Researcher: The target is YheE, with this sequence: MISHFQWKELKNNLVRSEWAFSFFHEGHYYTGTYFKDGSINWNQDTLTLEKKKLLEPKLHDLMLFHVYENH

The starting nanobody, numbered sequentially along its chain, is: EVQLVESGGGLVQPGGSLTLSCAASGSITNYDRMAWYRQAPGKKRELVAGIFLFGSPIYMDSVKGRFTISRDNAKNSVYLQMNSLRAEDTAVYYCAAFAEDRGRLRRYWGQGTLVTVSS

Modeller: All structures and outcomes here are computed rather than measured, based on evaluating predicted binding interfaces.

Researcher: The first trial is D32S, in the binder's CDR1. The aspartate lies against target K36 and hydrogen-bonds to target Y68. What does serine do?

Modeller: Predicted affinity falls, so the starting design remains the reference, the best design so far. The variant has no reliable pose. Serine may be too short to reach those neighbours.

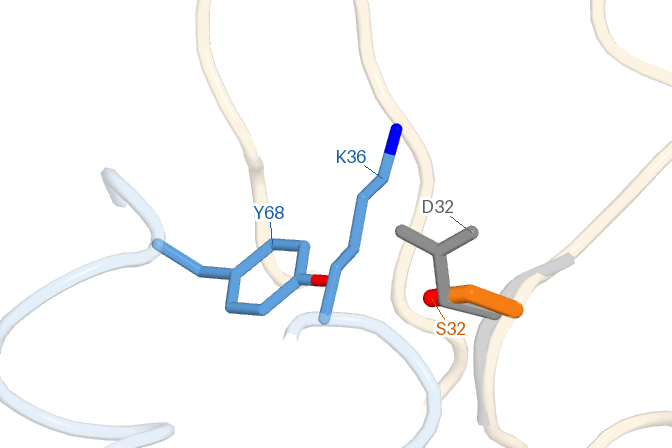
D32S overlaid on the reference pose near target K36 and Y68, with the old side chain gray, the new one orange and target residues blue. Dashes in these pictures mark polar contacts in a single prediction; the text goes by what most predictions agree on, which may be fewer bonds.

Researcher: What about R33Y+F52I+L105W+R107I? On the target, R33 touches L64, F52 meets D37, G38 and H60, and L105 rests on W19 and Y68. Binder R107 hydrogen-bonds along the target's C-terminal stretch.

Modeller: The calculation disfavors this combination. It cannot place the binder with confidence, and the loss cannot be assigned to any one mutation.

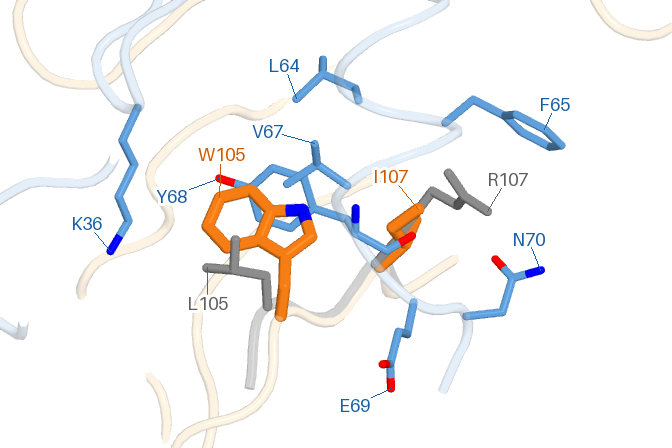
L105W and R107I overlaid on the reference pose, with target residues including L64, F65, Y68 and E69.

Researcher: L105D changes a CDR3 leucine that contacts target W19 and Y68 while its backbone bonds to that of target E69. How does it fare?

Modeller: Predicted affinity drops, and no dependable pose emerges. A likely reason is that a carboxylate is costly to remove from water and suits these aromatic rings poorly.

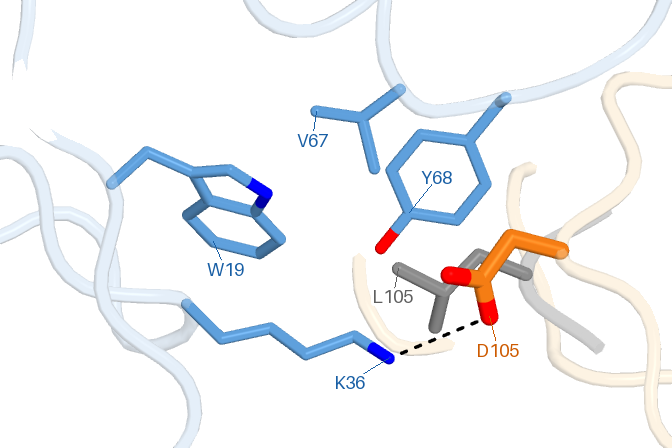
L105D beside target W19, K36, V67 and Y68.

Researcher: Take F52R+E100I+L105F+Y108H. Besides the F52 and L105 contacts, this involves binder E100's salt bridge to target K36 and binder Y108's packing against target H71.

Modeller: It is disfavored by the calculation, and its placement is uncertain. Isoleucine cannot form the salt bridge, but the other mutations could matter just as much.

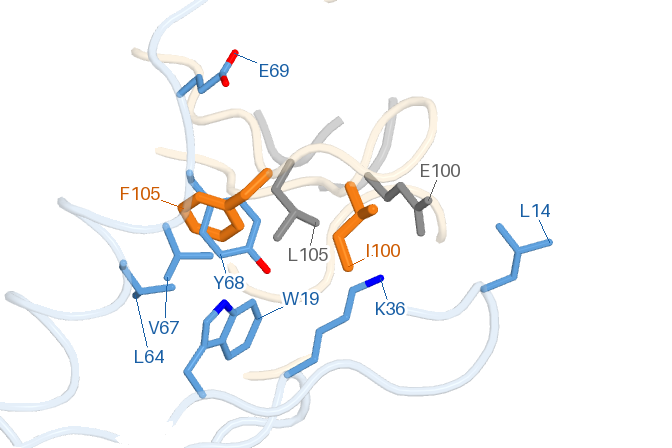
L105F and E100I overlaid on the reference pose near target L14, W19, K36 and Y68.

Researcher: What does F52N do alone? It removes the CDR2 ring that lies over target D37, G38 and H60.

Modeller: Predicted affinity is about unchanged, and the reference stays. The binder adopts a different pose, in which N52 only grazes target D61. The tie therefore does not show that asparagine can do the ring's job in the original arrangement.

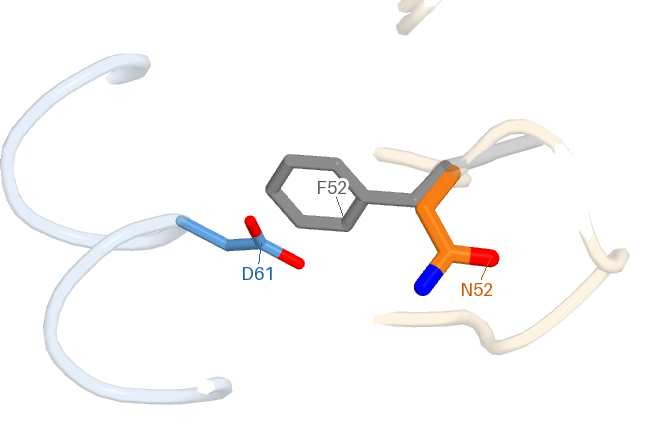
F52N near target D61, with the old binder overlaid on the new pose.

Researcher: Next is Y59A+F98V+R107L+Y108R. Binder Y59 brushes target P57, F98 sits on target L64 and Y68, and Y108 meets target H71. R107 hydrogen-bonds to target L64, F65, E69, N70 and H71.

Modeller: Computed affinity falls, with no trustworthy pose to inspect. Valine offers less packing surface than phenylalanine, and leucine lacks arginine's side-chain donors, but neither effect is isolated.

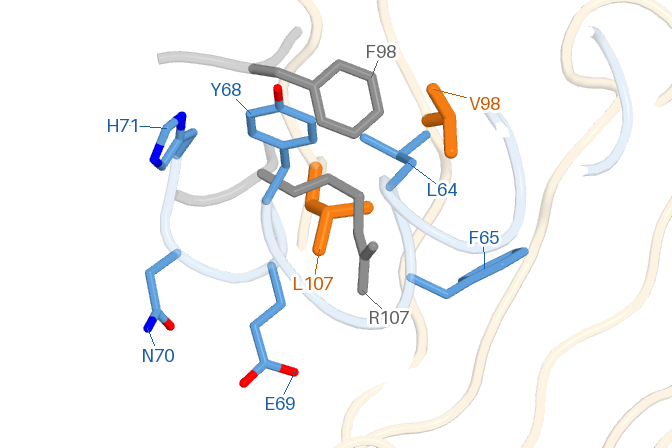
R107L and F98V with target L64, F65 and Y68 through H71.

Researcher: And R33V? This CDR1 arginine leans on L64 in a target helix.

Modeller: Predicted affinity rises sharply, and the R33V variant becomes the reference. V33 still touches target L64. Valine plausibly supplies that nonpolar contact without having to fit a long, charged side chain into the interface. The gain comes even though binder Y37 loses its hydrogen bond to target D61 and binder R107 stops packing against target F65.

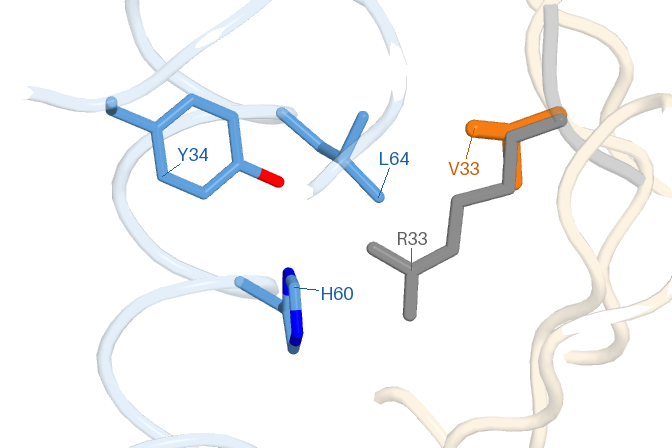
R33V among target Y34, H60 and L64.

Researcher: With V33 carried forward, what does F52L do to the spot facing target D37, G38 and H60?

Modeller: The calculation strongly disfavors it and finds no convincing pose. Leucine is still hydrophobic, which suggests that this reference also depends on the ring's size or flat shape.

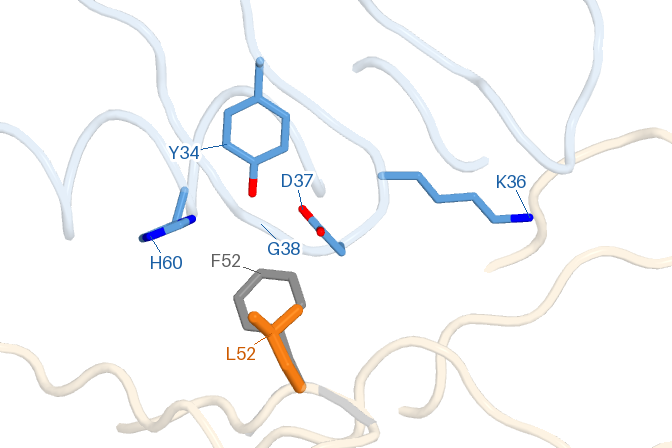
F52L overlaid on the reference pose near target D37, G38 and H60.

Researcher: Consider F52Y+E100S+R106Q+R107S. F52 has the same partners, while E100 now touches target L14. R106 forms a salt bridge with target E69 and meets target H71, and R107 bonds along the target's tail.

Modeller: There is a large fall in predicted affinity, and the pose is unresolved. Tyrosine keeps the ring, but with so much of CDR3 changed alongside it, the effect of its hydroxyl cannot be separated.

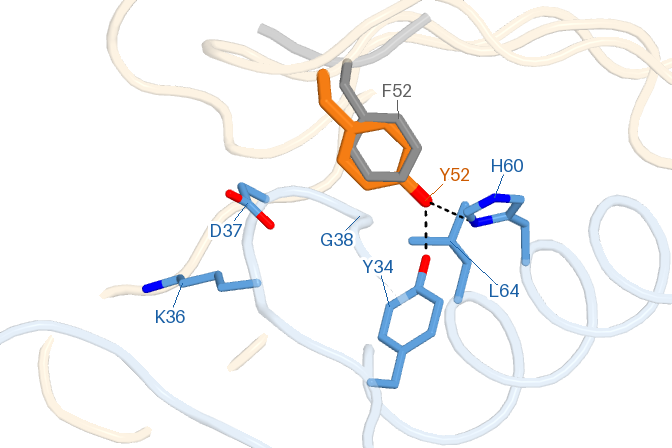
F52Y with target Y34, D37, G38, H60 and L64.

Researcher: How about D32F+F52I+F98L+R106Y? In this reference, D32 has a salt bridge to target K36 and a hydrogen bond to target Y68. F52 covers the patch around target G38, F98 meets target L64 and Y68, and R106 pairs with target E69.

Modeller: This set is heavily disfavored by the calculation, which gives no reliable placement. Replacing both rings and both charged residues may disrupt packing and salt bridges together.

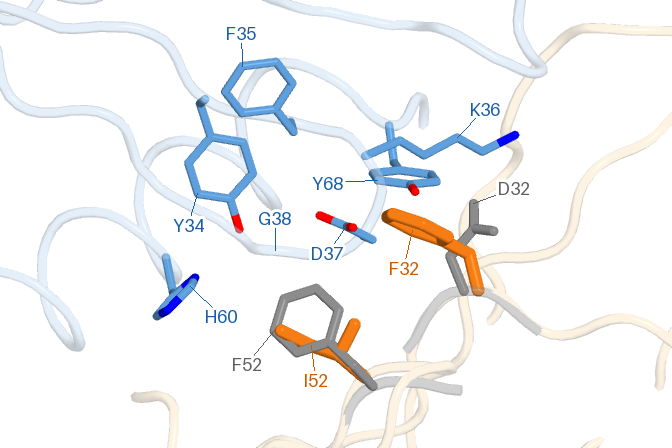
D32F and F52I overlaid on the reference pose near target K36, D37, G38, H60 and Y68.

Researcher: F98R+A99L+R106F+R107Y lies entirely in CDR3. F98 rests on target L64 and Y68, A99 just reaches that Y68, and R106 and R107 hold the target's tail. What happens?

Modeller: Predicted affinity falls steeply. The pose shifts, with R98 bonding to the backbone of target K36 and L64, and Y107 to target H66. Both pack against target F65, as do binder V33, A35 and Y37. L99 and F106 find no stable partner, and binder D32 loses its salt bridge. The new cluster apparently does not make up for the original arrangement.

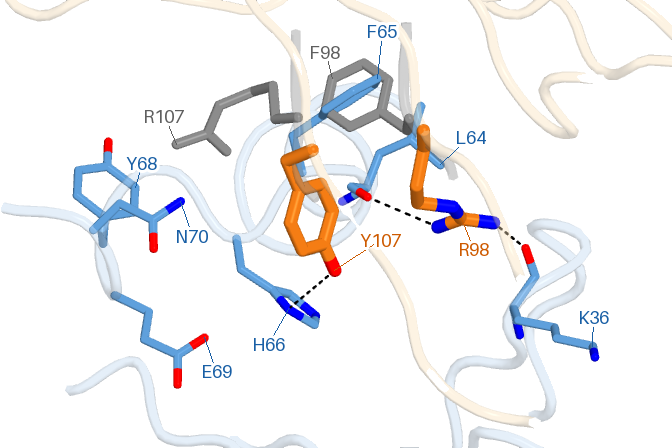
R107Y and F98R with target K36, L64, F65, H66 and Y68.

Researcher: What about Y108R by itself, replacing the tyrosine that lies against target H71?

Modeller: Modelled affinity is much lower, and the binder's position is uncertain. The tyrosine may offer the histidine a flat, rigid surface that a flexible, charged arginine cannot match.

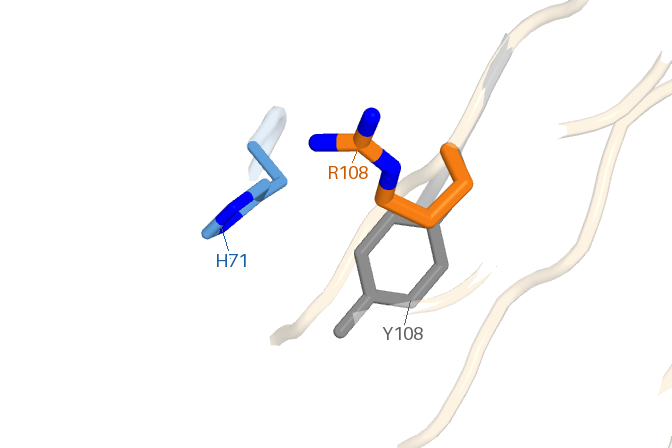
Y108R overlaid on the reference pose beside target H71.

Researcher: F52M puts a flexible nonpolar chain where the ring meets target D37, G38 and H60. How does that compare?

Modeller: The calculation disfavors it by a wide margin, without settling on a pose. As with leucine, hydrophobic character alone seems insufficient.

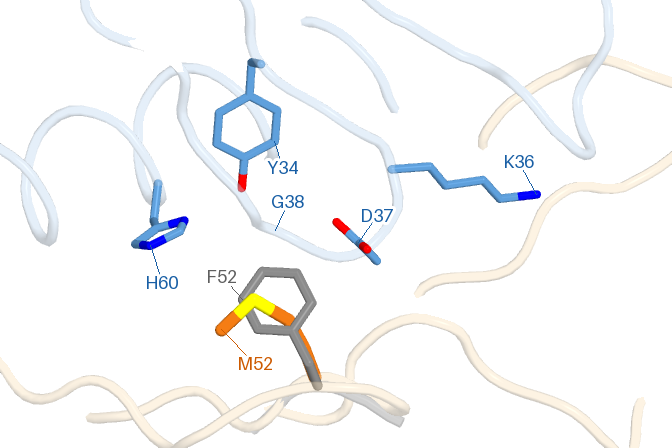
F52M overlaid on the reference pose near target Y34, D37, G38 and H60.

Researcher: L105I swaps in an isomer of the leucine on target W19 and Y68. What is the result?

Modeller: Predicted affinity drops sharply. Yet I105 keeps those contacts and the backbone bond to target E69, and adds target R16 and V67. Elsewhere, binder R106 gains a hydrogen bond to target H71 while binder E1 loses its own, and some packing is rearranged. These contacts do not explain so large a loss.

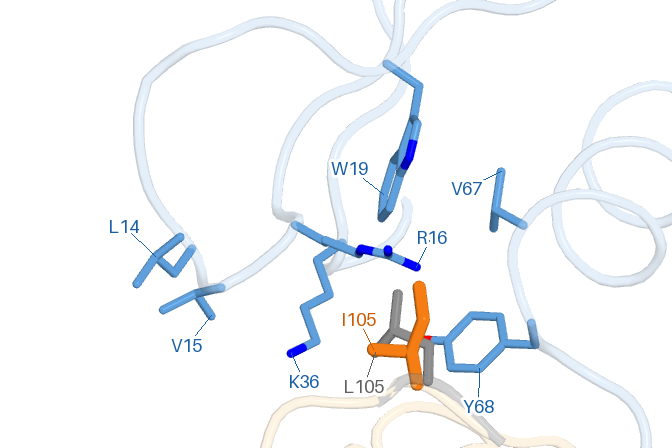
L105I among target R16, W19, V67 and Y68.

Researcher: What does D32S do with V33 present, where the aspartate has a salt bridge to target K36 as well as its bond to target Y68?

Modeller: Computed affinity falls a long way, and no pose is well supported. Serine has neither the charge to pair with the lysine nor much surface to pack against it, which may account for both D32S results.

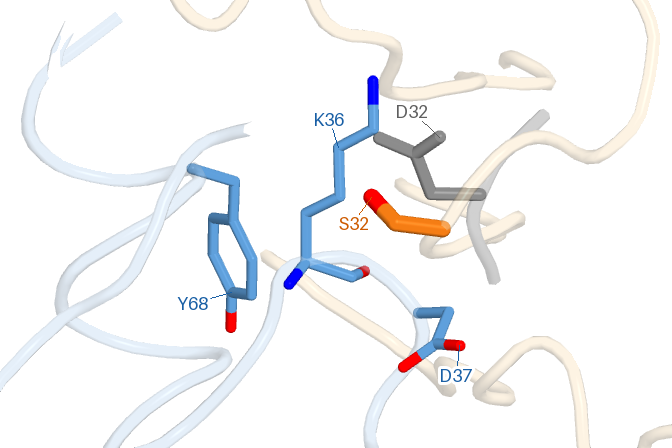
D32S beside target K36, D37 and Y68.

Researcher: And F52S, a small polar residue in place of the ring over target D37, G38 and H60?

Modeller: It is strongly disfavored by the calculation. No firm pose is available, but serine would probably leave most of that surface uncovered.

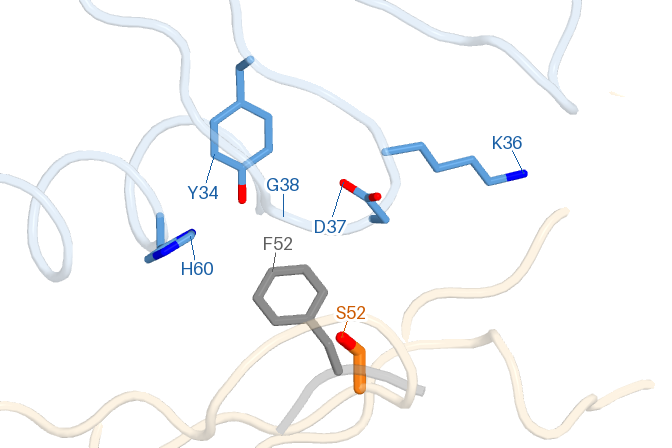
F52S overlaid on the reference pose near target K36, D37, G38 and H60.

Researcher: Take D32M+I58F+Y59V+R106M. D32 pairs with target K36 and bonds to target Y68. In CDR2, I58 touches target P57 and H60, and Y59 skims that proline. R106 pairs with target E69 and meets target H71.

Modeller: Predicted affinity rises, and this becomes the reference. M32 lies against target K36 and D37, and M106 against target E69 and H71. F58 keeps the isoleucine's partners, while V59 remains marginal. Binder M60 gains contact with target P57 and D61, and the binder's own D61 forms a salt bridge with target K58. Binder R107 loses its bonds to the backbone of target F65 and Y68, and E100 leaves target L14. Methionine packing and closer contact with the helix may outweigh the lost polar interactions, but no single mutation can be credited.

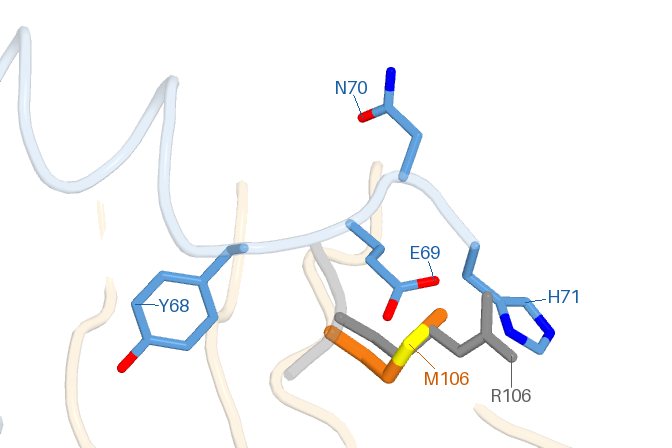
R106M with target Y68, E69, N70 and H71.

Researcher: Which design is best overall?

Modeller: The one carrying D32M+R33V+I58F+Y59V+R106M, which has a confidently modelled interface and far higher predicted affinity than the start. Its sequence is: EVQLVESGGGLVQPGGSLTLSCAASGSITNYMVMAWYRQAPGKKRELVAGIFLFGSPFVMDSVKGRFTISRDNAKNSVYLQMNSLRAEDTAVYYCAAFAEDRGRLMRYWGQGTLVTVSS

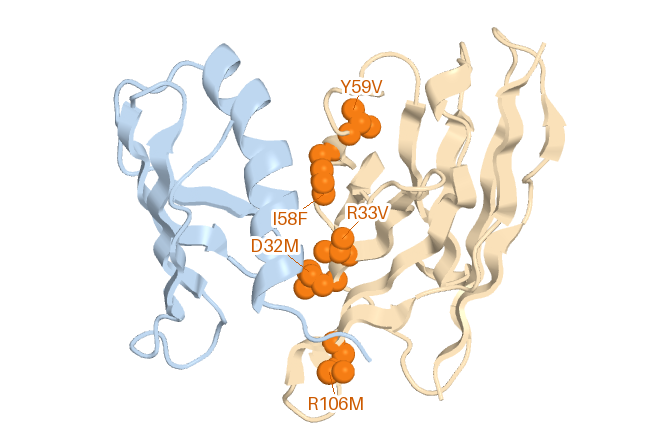
The whole final complex, with the target pale blue, the binder pale orange and side chains that differ from the start as orange spheres.

Researcher: What does this target want from a binder?

Modeller: The predictions favor well-fitted nonpolar contact along the target helix. The clearest case is a compact valine rather than arginine at binder position 33, against target L64. With that in place, they favor phenylalanine at 52 over target D37, G38 and H60, leucine at 105 on target W19 and Y68, and tyrosine at 108 on target H71.

The best model also keeps F98 on target L64 and Y68, and R107 hydrogen-bonded along the target's tail, although neither is tested alone. Binder E100, R104 and D61 form salt bridges with target K36, E69 and K58, respectively. Methionines at 32 and 106, with F58 and V59, are favored as a group.

The predictions argue against serine at binder position 32, aspartate at 105, arginine at 108, and leucine, methionine or serine at 52. Even isoleucine at 105 is strongly disfavored, so side-chain shape appears to matter as well as hydrophobicity.